# An antibody Fv against the putative regulatory protein ATW55_06850

The starting design was an antibody Fv that sat across a lysine-bearing loop and a neighbouring helix of ATW55_06850, a putative regulatory protein from Bacillota. Nothing was measured in a lab: structures and outcomes alike were computed.

Target sequence: MNDRLIDLGYGSYVASSRILAIVNPESAPIKRLIQDAREQMKLIDATFGKKTRAVIMADSGHVILAAIEPEAVTARATQDPDKDVHKAQEAGN

Starting design: VH: QVQLQESGPGLVAPSQSLSITCTVSGFSLTKSLINWVRQPPGKGLEWLGMIEGDGDTEYNSALKSRLSISKDNSKSQVFLKMNSLHTDDTARYYCAREYDIGMDYWGQGTTLTVSS VL: DIVLTQSPASLSASVGETVTITCRASGNFGDSLAWYQQKQGKSPQLLVYYADLRADGVPSRFSGSGSGTQYSLKINSLQPEDFGSYYCQHDSRDPVTFGGGTKLEIK

Folding the sequences together gives this model.
Amino acid sequence: MNDRLIDLGYGSYVASSRILAIVNPESAPIKRLIQDAREQMKLIDATFGKKTRAVIMADSGHVILAAIEPEAVTARATQDPDKDVHKAQEAGN
Amino acid sequence: QVQLQESGPGLVAPSQSLSITCTVSGFSLTKSLINWVRQPPGKGLEWLGMIEGDGDTEYNSALKSRLSISKDNSKSQVFLKMNSLHTDDTARYYCAREYDIGMDYWGQGTTLTVSS
Amino acid sequence: DIVLTQSPASLSASVGETVTITCRASGNFGDSLAWYQQKQGKSPQLLVYYADLRADGVPSRFSGSGSGTQYSLKINSLQPEDFGSYYCQHDSRDPVTFGGGTKLEIK
């Protein structure tokens, strides 16, 4: 499988290829988006009772709430662990 | 149905310690953020602290040395403890759930009087 | 810590009047500002969150506005049941604080 799972913490993961946007929750339009998703049963709360730090919009129309910063989600989405692992293995040879 | 209910000792002497229990129903503490807020008679609201679903806590910086918040998820209870009470700690104490949109559910509050 | 300063501390108005309560912050914390109504002898109730979104069941005569360090709660066409105290509150990643409150008395 070429798609990476991004660790959101607390046992939750999201497929990197399914993310359309990662946004800051601290704006009124985004908060309205969250409430609309809740009413349509398309809200996935992955915060596990911690404050929401990032809002992830998936291509399925689901909205995912995460307790890690948008910058952390972005960094994990763009990290290529196969590239880093491969370089480390070559250096160890 | 979401409910929160505070219970405490009512009257405590100065220099003693306070323990107030917030009993919740209709939701899980492992997935919820609970705030503690107090209100002295005739005065405004003062945030005391919070406990997150995983047990992490934050406290009002002015009161942090005297406060401890903990919970028992299996009993659906959150505990507020405050040491070294003064008469200025006389107030109504509330627990309130926060879920994305502020403190949307509050208990009825319980009154603490600190008096000799 | 961010200090929230509400004004006025108290006001009186007649039924049918429009009033505005302000909340000024000592620093910028984003728009995670809430307004609460507390009727005498009752627990606070959420009116507005994220500066301008009304909570479920809140009448449309209540409206929040503002950004940065300046926020307002406007109550159009006051009703007798609007008597009570109003508090602003920020809910950013800093420790939570409340404004000092505004007591609204109906003539």

Numbering runs sequentially along each chain, not by an antibody scheme. In the loop, target Lys50 formed salt bridges with heavy-chain Glu52, Asp54 and Asp56, while target Lys51 lay against heavy-chain Leu33 and Met50 and paired with light-chain Asp91. On the helix, light-chain CDR2 met target Lys31 and Arg32, and heavy-chain Asp100 paired with target Arg38. Each design was made from, and compared with, the best so far, called the parent.

## Heavy-chain D54G/E98L

Incorporating heavy-chain D54G/E98L was predicted to reduce affinity sharply. Asp54 had paired with target Lys50, and Glu98 had grazed target Lys51. The variant could not be placed reliably, so its contacts were unknown, but removing two acids beside these lysines plausibly cost electrostatic attraction.

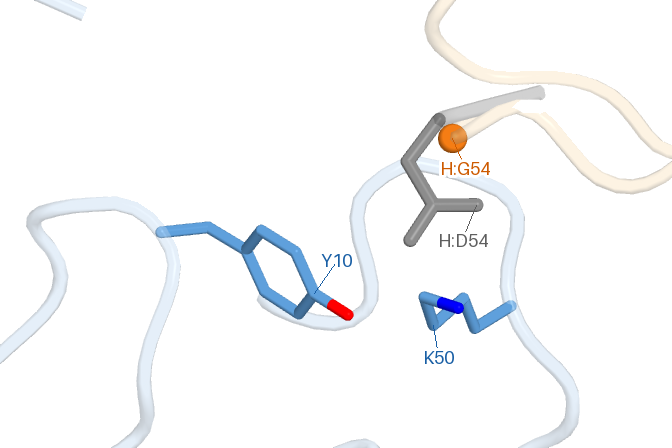
Heavy-chain D54G beside target Tyr10 and Lys50, with the old side chain gray, the new one orange and target residues blue. In every panel, a dashed line is a polar contact in that particular model; some don't hold up in repeat predictions, and the text doesn't count them.

## Heavy-chain D56L and light-chain S92G

Modelled with the target, the variant carrying heavy-chain D56L and light-chain S92G seemed a far weaker binder. No dependable complex emerged. Leucine could not replace the salt bridge from Asp56 to target Lys50, and glycine may have loosened the backbone through which Ser92 had hydrogen-bonded to target Lys51.

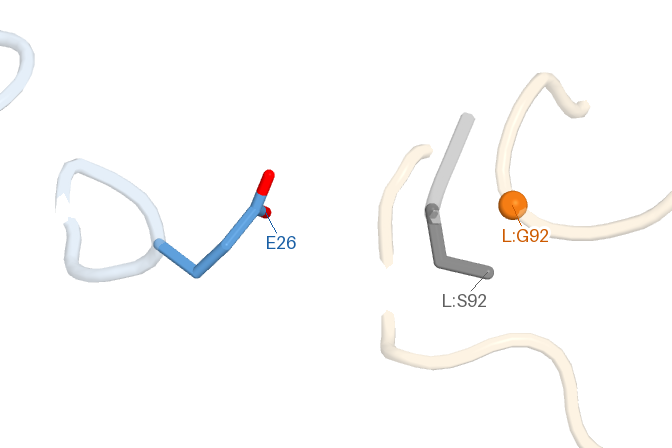
Light-chain S92G beside target Glu26.

## Heavy-chain D54T/D56R and light-chain S92Y

Predicted engagement of the target waned steeply with heavy-chain D54T/D56R and light-chain S92Y. Target Lys50 lost two acidic partners, one to a potentially repulsive arginine, while tyrosine added bulk where Ser92 had bonded to target Lys51. The new binding arrangement was uncertain.

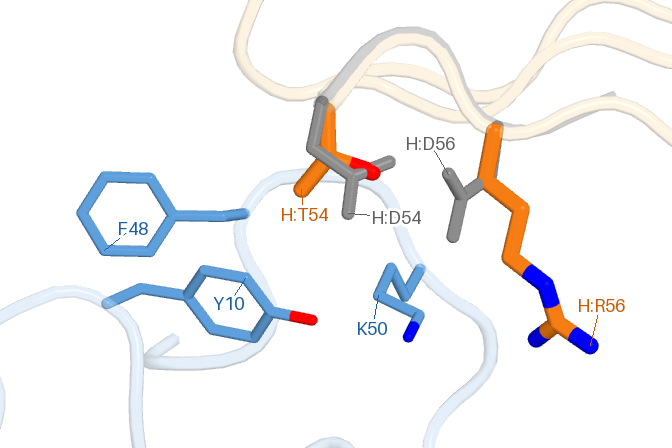
Heavy-chain D54T/D56R with target Tyr10, Phe48 and Lys50.

## Heavy-chain L33P and light-chain D31F/D91N

Once heavy-chain L33P and light-chain D31F/D91N were in the sequence, expected affinity was much lower. Leu33 and Asp91 had given target Lys51 a nonpolar surface and a countercharge, whereas Asp31 had no steady contact. Disturbing that lysine's surroundings was a possible cause, though no trustworthy pose was available to check.

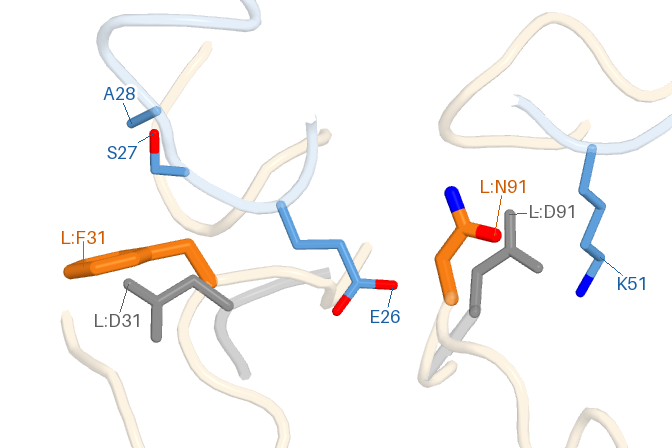
Light-chain D31F/D91N laid onto the parent's pose, with target Glu26, Ser27, Ala28 and Lys51.

## Heavy-chain E52N and light-chain F29L

Introducing heavy-chain E52N and light-chain F29L greatly reduced predicted affinity and left the pose unresolved. Glu52 had lain against target Lys50, paired with its charge and hydrogen-bonded to the backbone of target Lys51. The shorter, neutral asparagine probably could not do all three. Phe29 had only brushed target Glu26, but its effect was not isolated.

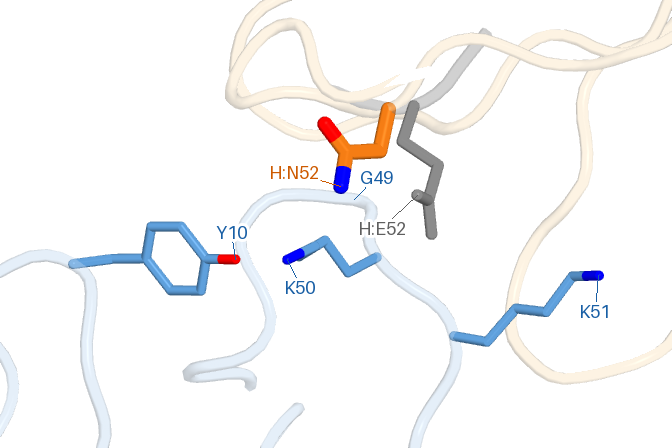
Heavy-chain E52N with target Tyr10, Gly49, Lys50 and Lys51.

## Heavy-chain M50Y/E52Y

The heavy-chain M50Y/E52Y variant was modelled as a much weaker binder, with no settled position on the target. Two aromatic rings replaced the flexible methionine against target Lys51 and the acid beside target Lys50, suggesting crowding as well as lost charge.

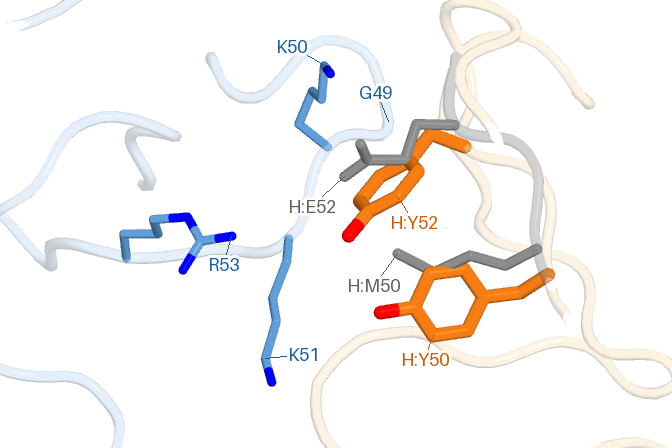
Heavy-chain M50Y/E52Y with target Gly49, Lys50, Lys51 and Arg53.

## Heavy-chain E52K and light-chain Y49E

Computed engagement fell markedly with heavy-chain E52K and light-chain Y49E. The new contacts could not be established, but reversing the charge of Glu52 would probably repel target Lys50. The framework residue Tyr49 had only skimmed target Gln35.

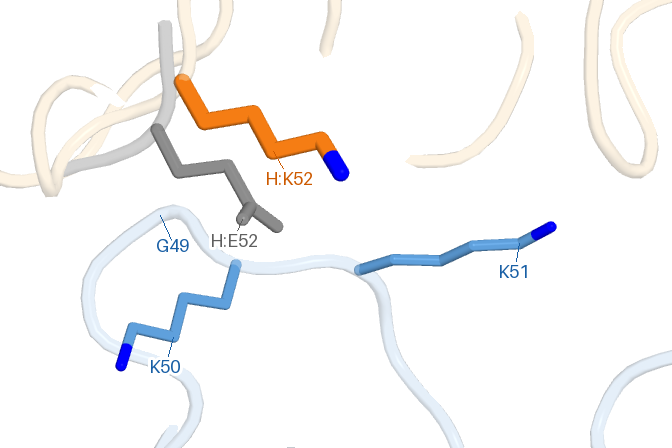
Heavy-chain E52K with target Gly49, Lys50 and Lys51.

## Heavy-chain D56N and light-chain D31L/S92E

With heavy-chain D56N and light-chain D31L/S92E in place, predicted affinity was far lower and the pose unreliable. Asparagine kept the size of Asp56 but not its charge for target Lys50. Asp31 had no regular partner, while glutamate in place of Ser92 may have been repelled by target Glu26.

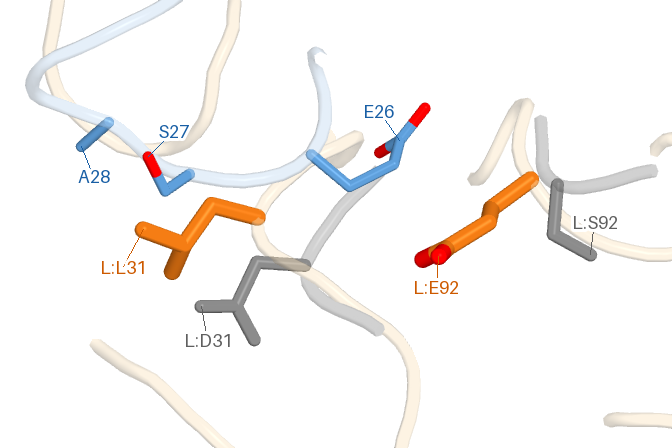
Light-chain D31L/S92E with target Glu26, Ser27 and Ala28.

## Heavy-chain S32D/D100Y

Incorporating heavy-chain S32D/D100Y was predicted to cut affinity severely. Asp100 had paired with target Arg38 and hydrogen-bonded to target Thr52, while Ser32 had lightly touched target Gly49. Lost charge or crowding by either larger side chain could explain the drop, but no credible complex was obtained.

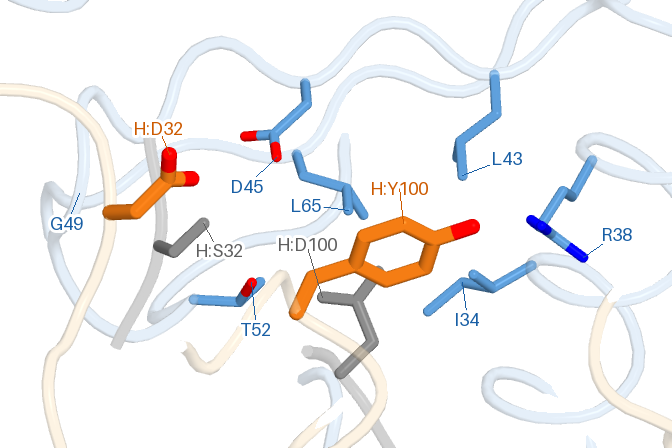
Heavy-chain S32D/D100Y among target residues including Arg38, Gly49 and Thr52.

## Heavy-chain G53V and light-chain Y49W

The variant with heavy-chain G53V and light-chain Y49W appeared a far weaker binder when modelled, and its placement was doubtful. Gly53 had made a backbone-to-backbone hydrogen bond with target Gly49, a close approach that branched valine might obstruct. Tryptophan also enlarged the ring near target Gln35.

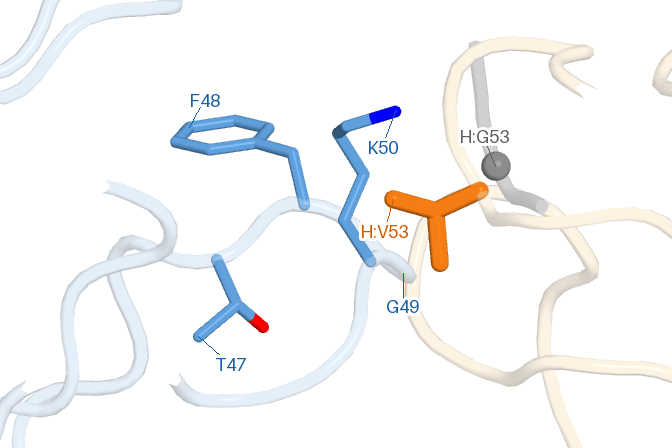
Heavy-chain G53V laid onto the parent's pose, with target Thr47, Phe48, Gly49 and Lys50.

## Heavy-chain E52K/Y99I and light-chain Y49N

Predicted engagement dropped steeply with heavy-chain E52K/Y99I and light-chain Y49N, leaving no well-defined complex. Tyr99 had grazed target Arg38 and Asp45, and Tyr49 target Gln35. The repeated charge reversal beside target Lys50 was the likeliest cause, although it was not tested alone.

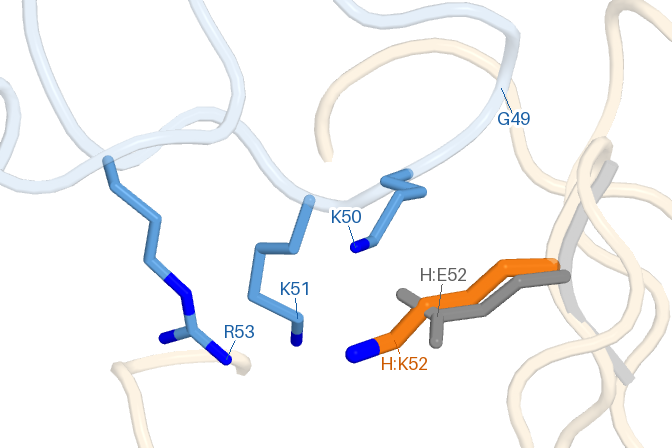
Heavy-chain E52K with target Gly49, Lys50, Lys51 and Arg53.

## Heavy-chain T30S/K31N

Once heavy-chain T30S/K31N was in the sequence, predicted affinity was higher, and this design became the parent. Asn31 kept the lysine's packing against target Phe48 and added a backbone-to-backbone hydrogen bond with target Gly49. Ser30, like threonine, only brushed that phenylalanine. The new bond, or less positive charge near a basic loop, may have outweighed the loss of the hydrogen bond between heavy-chain Asp100 and target Thr52.

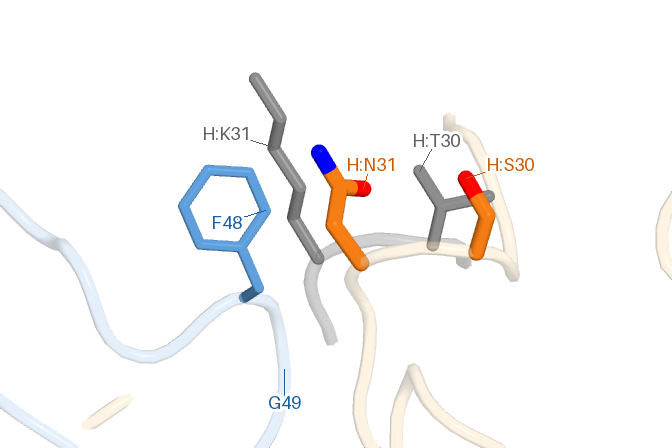
Heavy-chain T30S/K31N with target Phe48 and Gly49.

## Heavy-chain E52D and light-chain Y50E

Adding heavy-chain E52D and light-chain Y50E greatly reduced expected affinity, and no reliable pose remained. Aspartate kept the charge of Glu52 but may have lacked the reach for target Lys50 and Lys51. Removing the Tyr50 ring from against target Lys31 could have mattered as much.

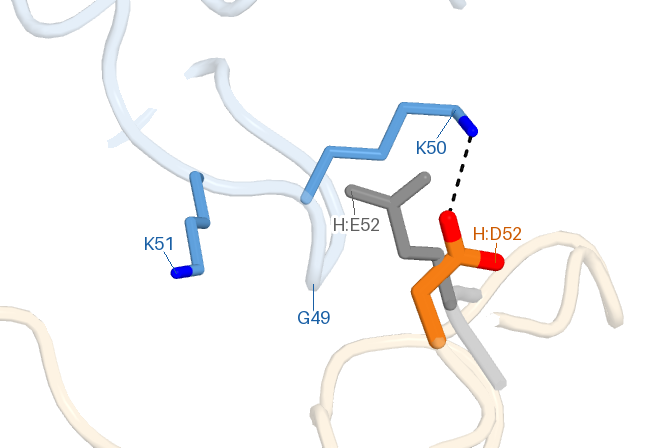
Heavy-chain E52D with target Gly49, Lys50 and Lys51.

## Heavy-chain I101T and light-chain D91R/S92D

Modelled in complex, the variant with heavy-chain I101T and light-chain D91R/S92D seemed a weaker binder. Arg91 lay against target Lys51, replacing a salt bridge with like charges. Asp92 bonded to that lysine through its backbone but sat near the acidic target Glu26. Target Lys51 also lost contact with heavy-chain Leu33 and paired with heavy-chain Glu58, perhaps offsetting some repulsion. Thr101, like isoleucine, scarcely reached target Arg38.

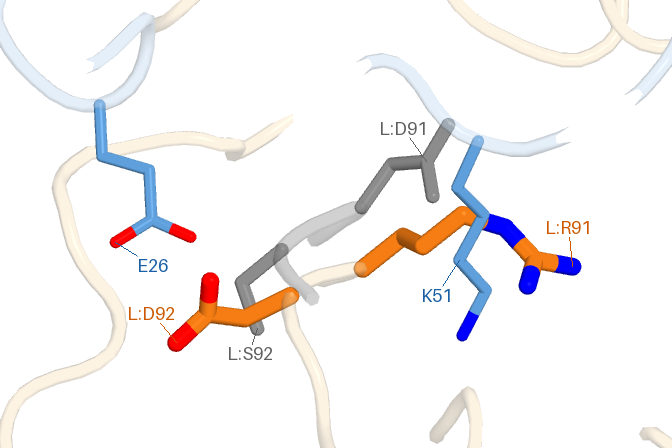
Light-chain D91R/S92D with target Glu26 and Lys51.

## Heavy-chain S32A and light-chain D31G/L53Y

Predicted engagement intensified greatly with heavy-chain S32A and light-chain D31G/L53Y, and all three were carried forward. Ala32 only grazed target Phe48 and Gly49, Gly31 gave up the contact that Asp31 had with target Ala28 in this parent, and Tyr53 rested on target Gln35 as leucine had.

The gains lay elsewhere. Light-chain Gly30 formed a backbone-to-backbone hydrogen bond with target Ser27, and light-chain Tyr50 met target Ile34 and hydrogen-bonded to target Arg38. The flexible glycine may have let the light chain settle closer, but no single substitution could be credited.

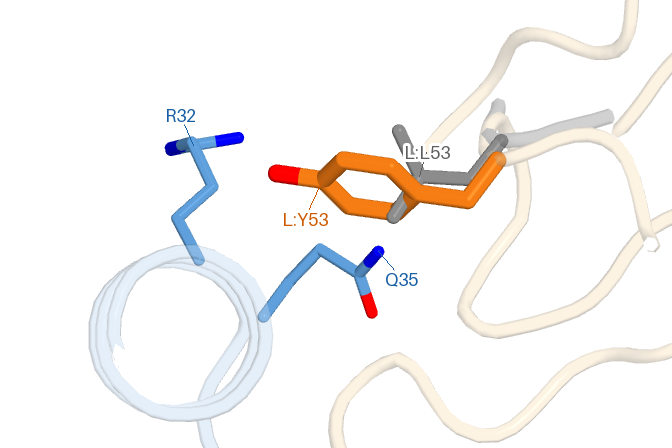
Light-chain L53Y with target Arg32 and Gln35.

## Heavy-chain D54E/D56E and light-chain S92D

With heavy-chain D54E/D56E and light-chain S92D present, computed affinity was lower. Glu56 kept its salt bridge to target Lys50, but Glu54 lost that lysine and retained only target Tyr10, suggesting that length mattered as well as charge. Asp92, like serine, just brushed target Glu26 and Lys51. Light-chain Tyr53 gained a hydrogen bond to target Arg32, while light-chain Tyr50 lost its bond to target Arg38.

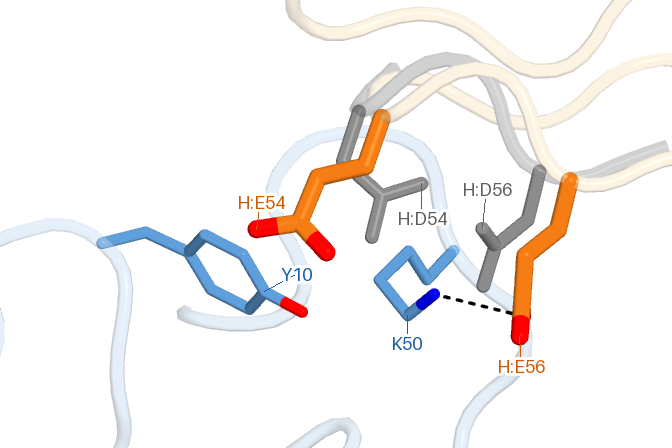
Heavy-chain D54E/D56E with target Tyr10 and Lys50.

## Heavy-chain Y99T/I101F

Incorporating heavy-chain Y99T/I101F was predicted to boost affinity, and both substitutions were kept. Where Ile101 had hardly reached target Arg38, Phe101 nestled against target Ile34, Arg38 and Leu43, plausibly covering more nonpolar surface. Position 99 had no steady contact before or after, though it may have reshaped the loop. Heavy-chain Asp100 regained its hydrogen bond to target Thr52, and light-chain Tyr49 took over from Tyr50 in bonding to target Arg38.

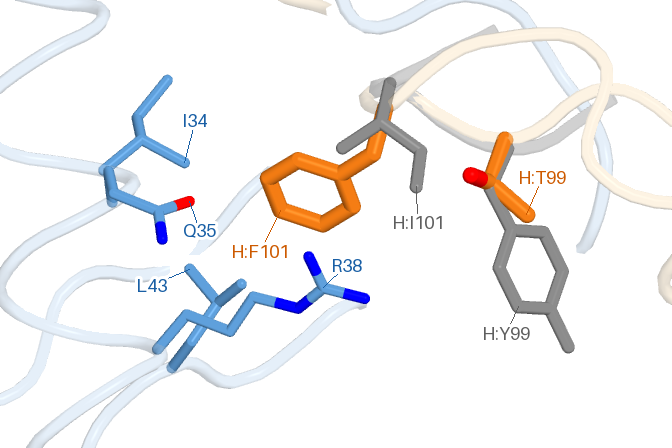
Heavy-chain Y99T/I101F with target Ile34, Gln35, Arg38 and Leu43.

## The final design and what the target wants

That design was the best overall, predicted to bind far better than the start, with a confidently modelled interface. It carried heavy-chain T30S/K31N/S32A/Y99T/I101F and light-chain D31G/L53Y.

Final design: VH: QVQLQESGPGLVAPSQSLSITCTVSGFSLSNALINWVRQPPGKGLEWLGMIEGDGDTEYNSALKSRLSISKDNSKSQVFLKMNSLHTDDTARYYCARETDFGMDYWGQGTTLTVSS VL: DIVLTQSPASLSASVGETVTITCRASGNFGGSLAWYQQKQGKSPQLLVYYADYRADGVPSRFSGSGSGTQYSLKINSLQPEDFGSYYCQHDSRDPVTFGGGTKLEIK

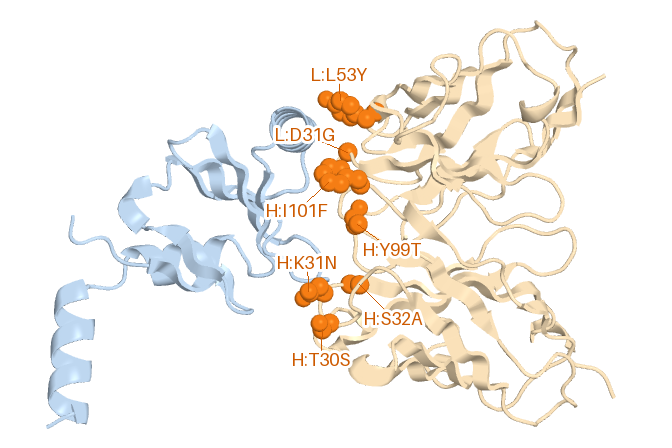
The final complex, with the target pale blue, the binder pale orange and side chains that differ from the start as orange spheres.

Because substitutions always came in groups, preferences at single positions remain inferences. At the loop, the predictions favored acids of suitable length: heavy-chain Glu52, Asp54 and Asp56 around target Lys50, and heavy-chain Glu98 and light-chain Asp91 around target Lys51, with heavy-chain Leu33 and Met50 as nonpolar support. Heavy-chain Asn31 and Gly53 held the backbone of target Gly49, with a small residue at heavy-chain position 32.

Along the helix, they favored aromatic rings: heavy-chain Phe101 and light-chain Tyr49, Tyr50 and Tyr53. Heavy-chain Asp100 and light-chain Asp52 paired with target Lys31 and Arg32 respectively, and glycines at light-chain positions 30 and 31 appeared to suit the approach to target Ser27.

The predictions argued against neutralizing, reversing or resizing the acids around the loop's lysines, adding bulk beside target Gly49, and placing an acid at light-chain position 92, near target Glu26.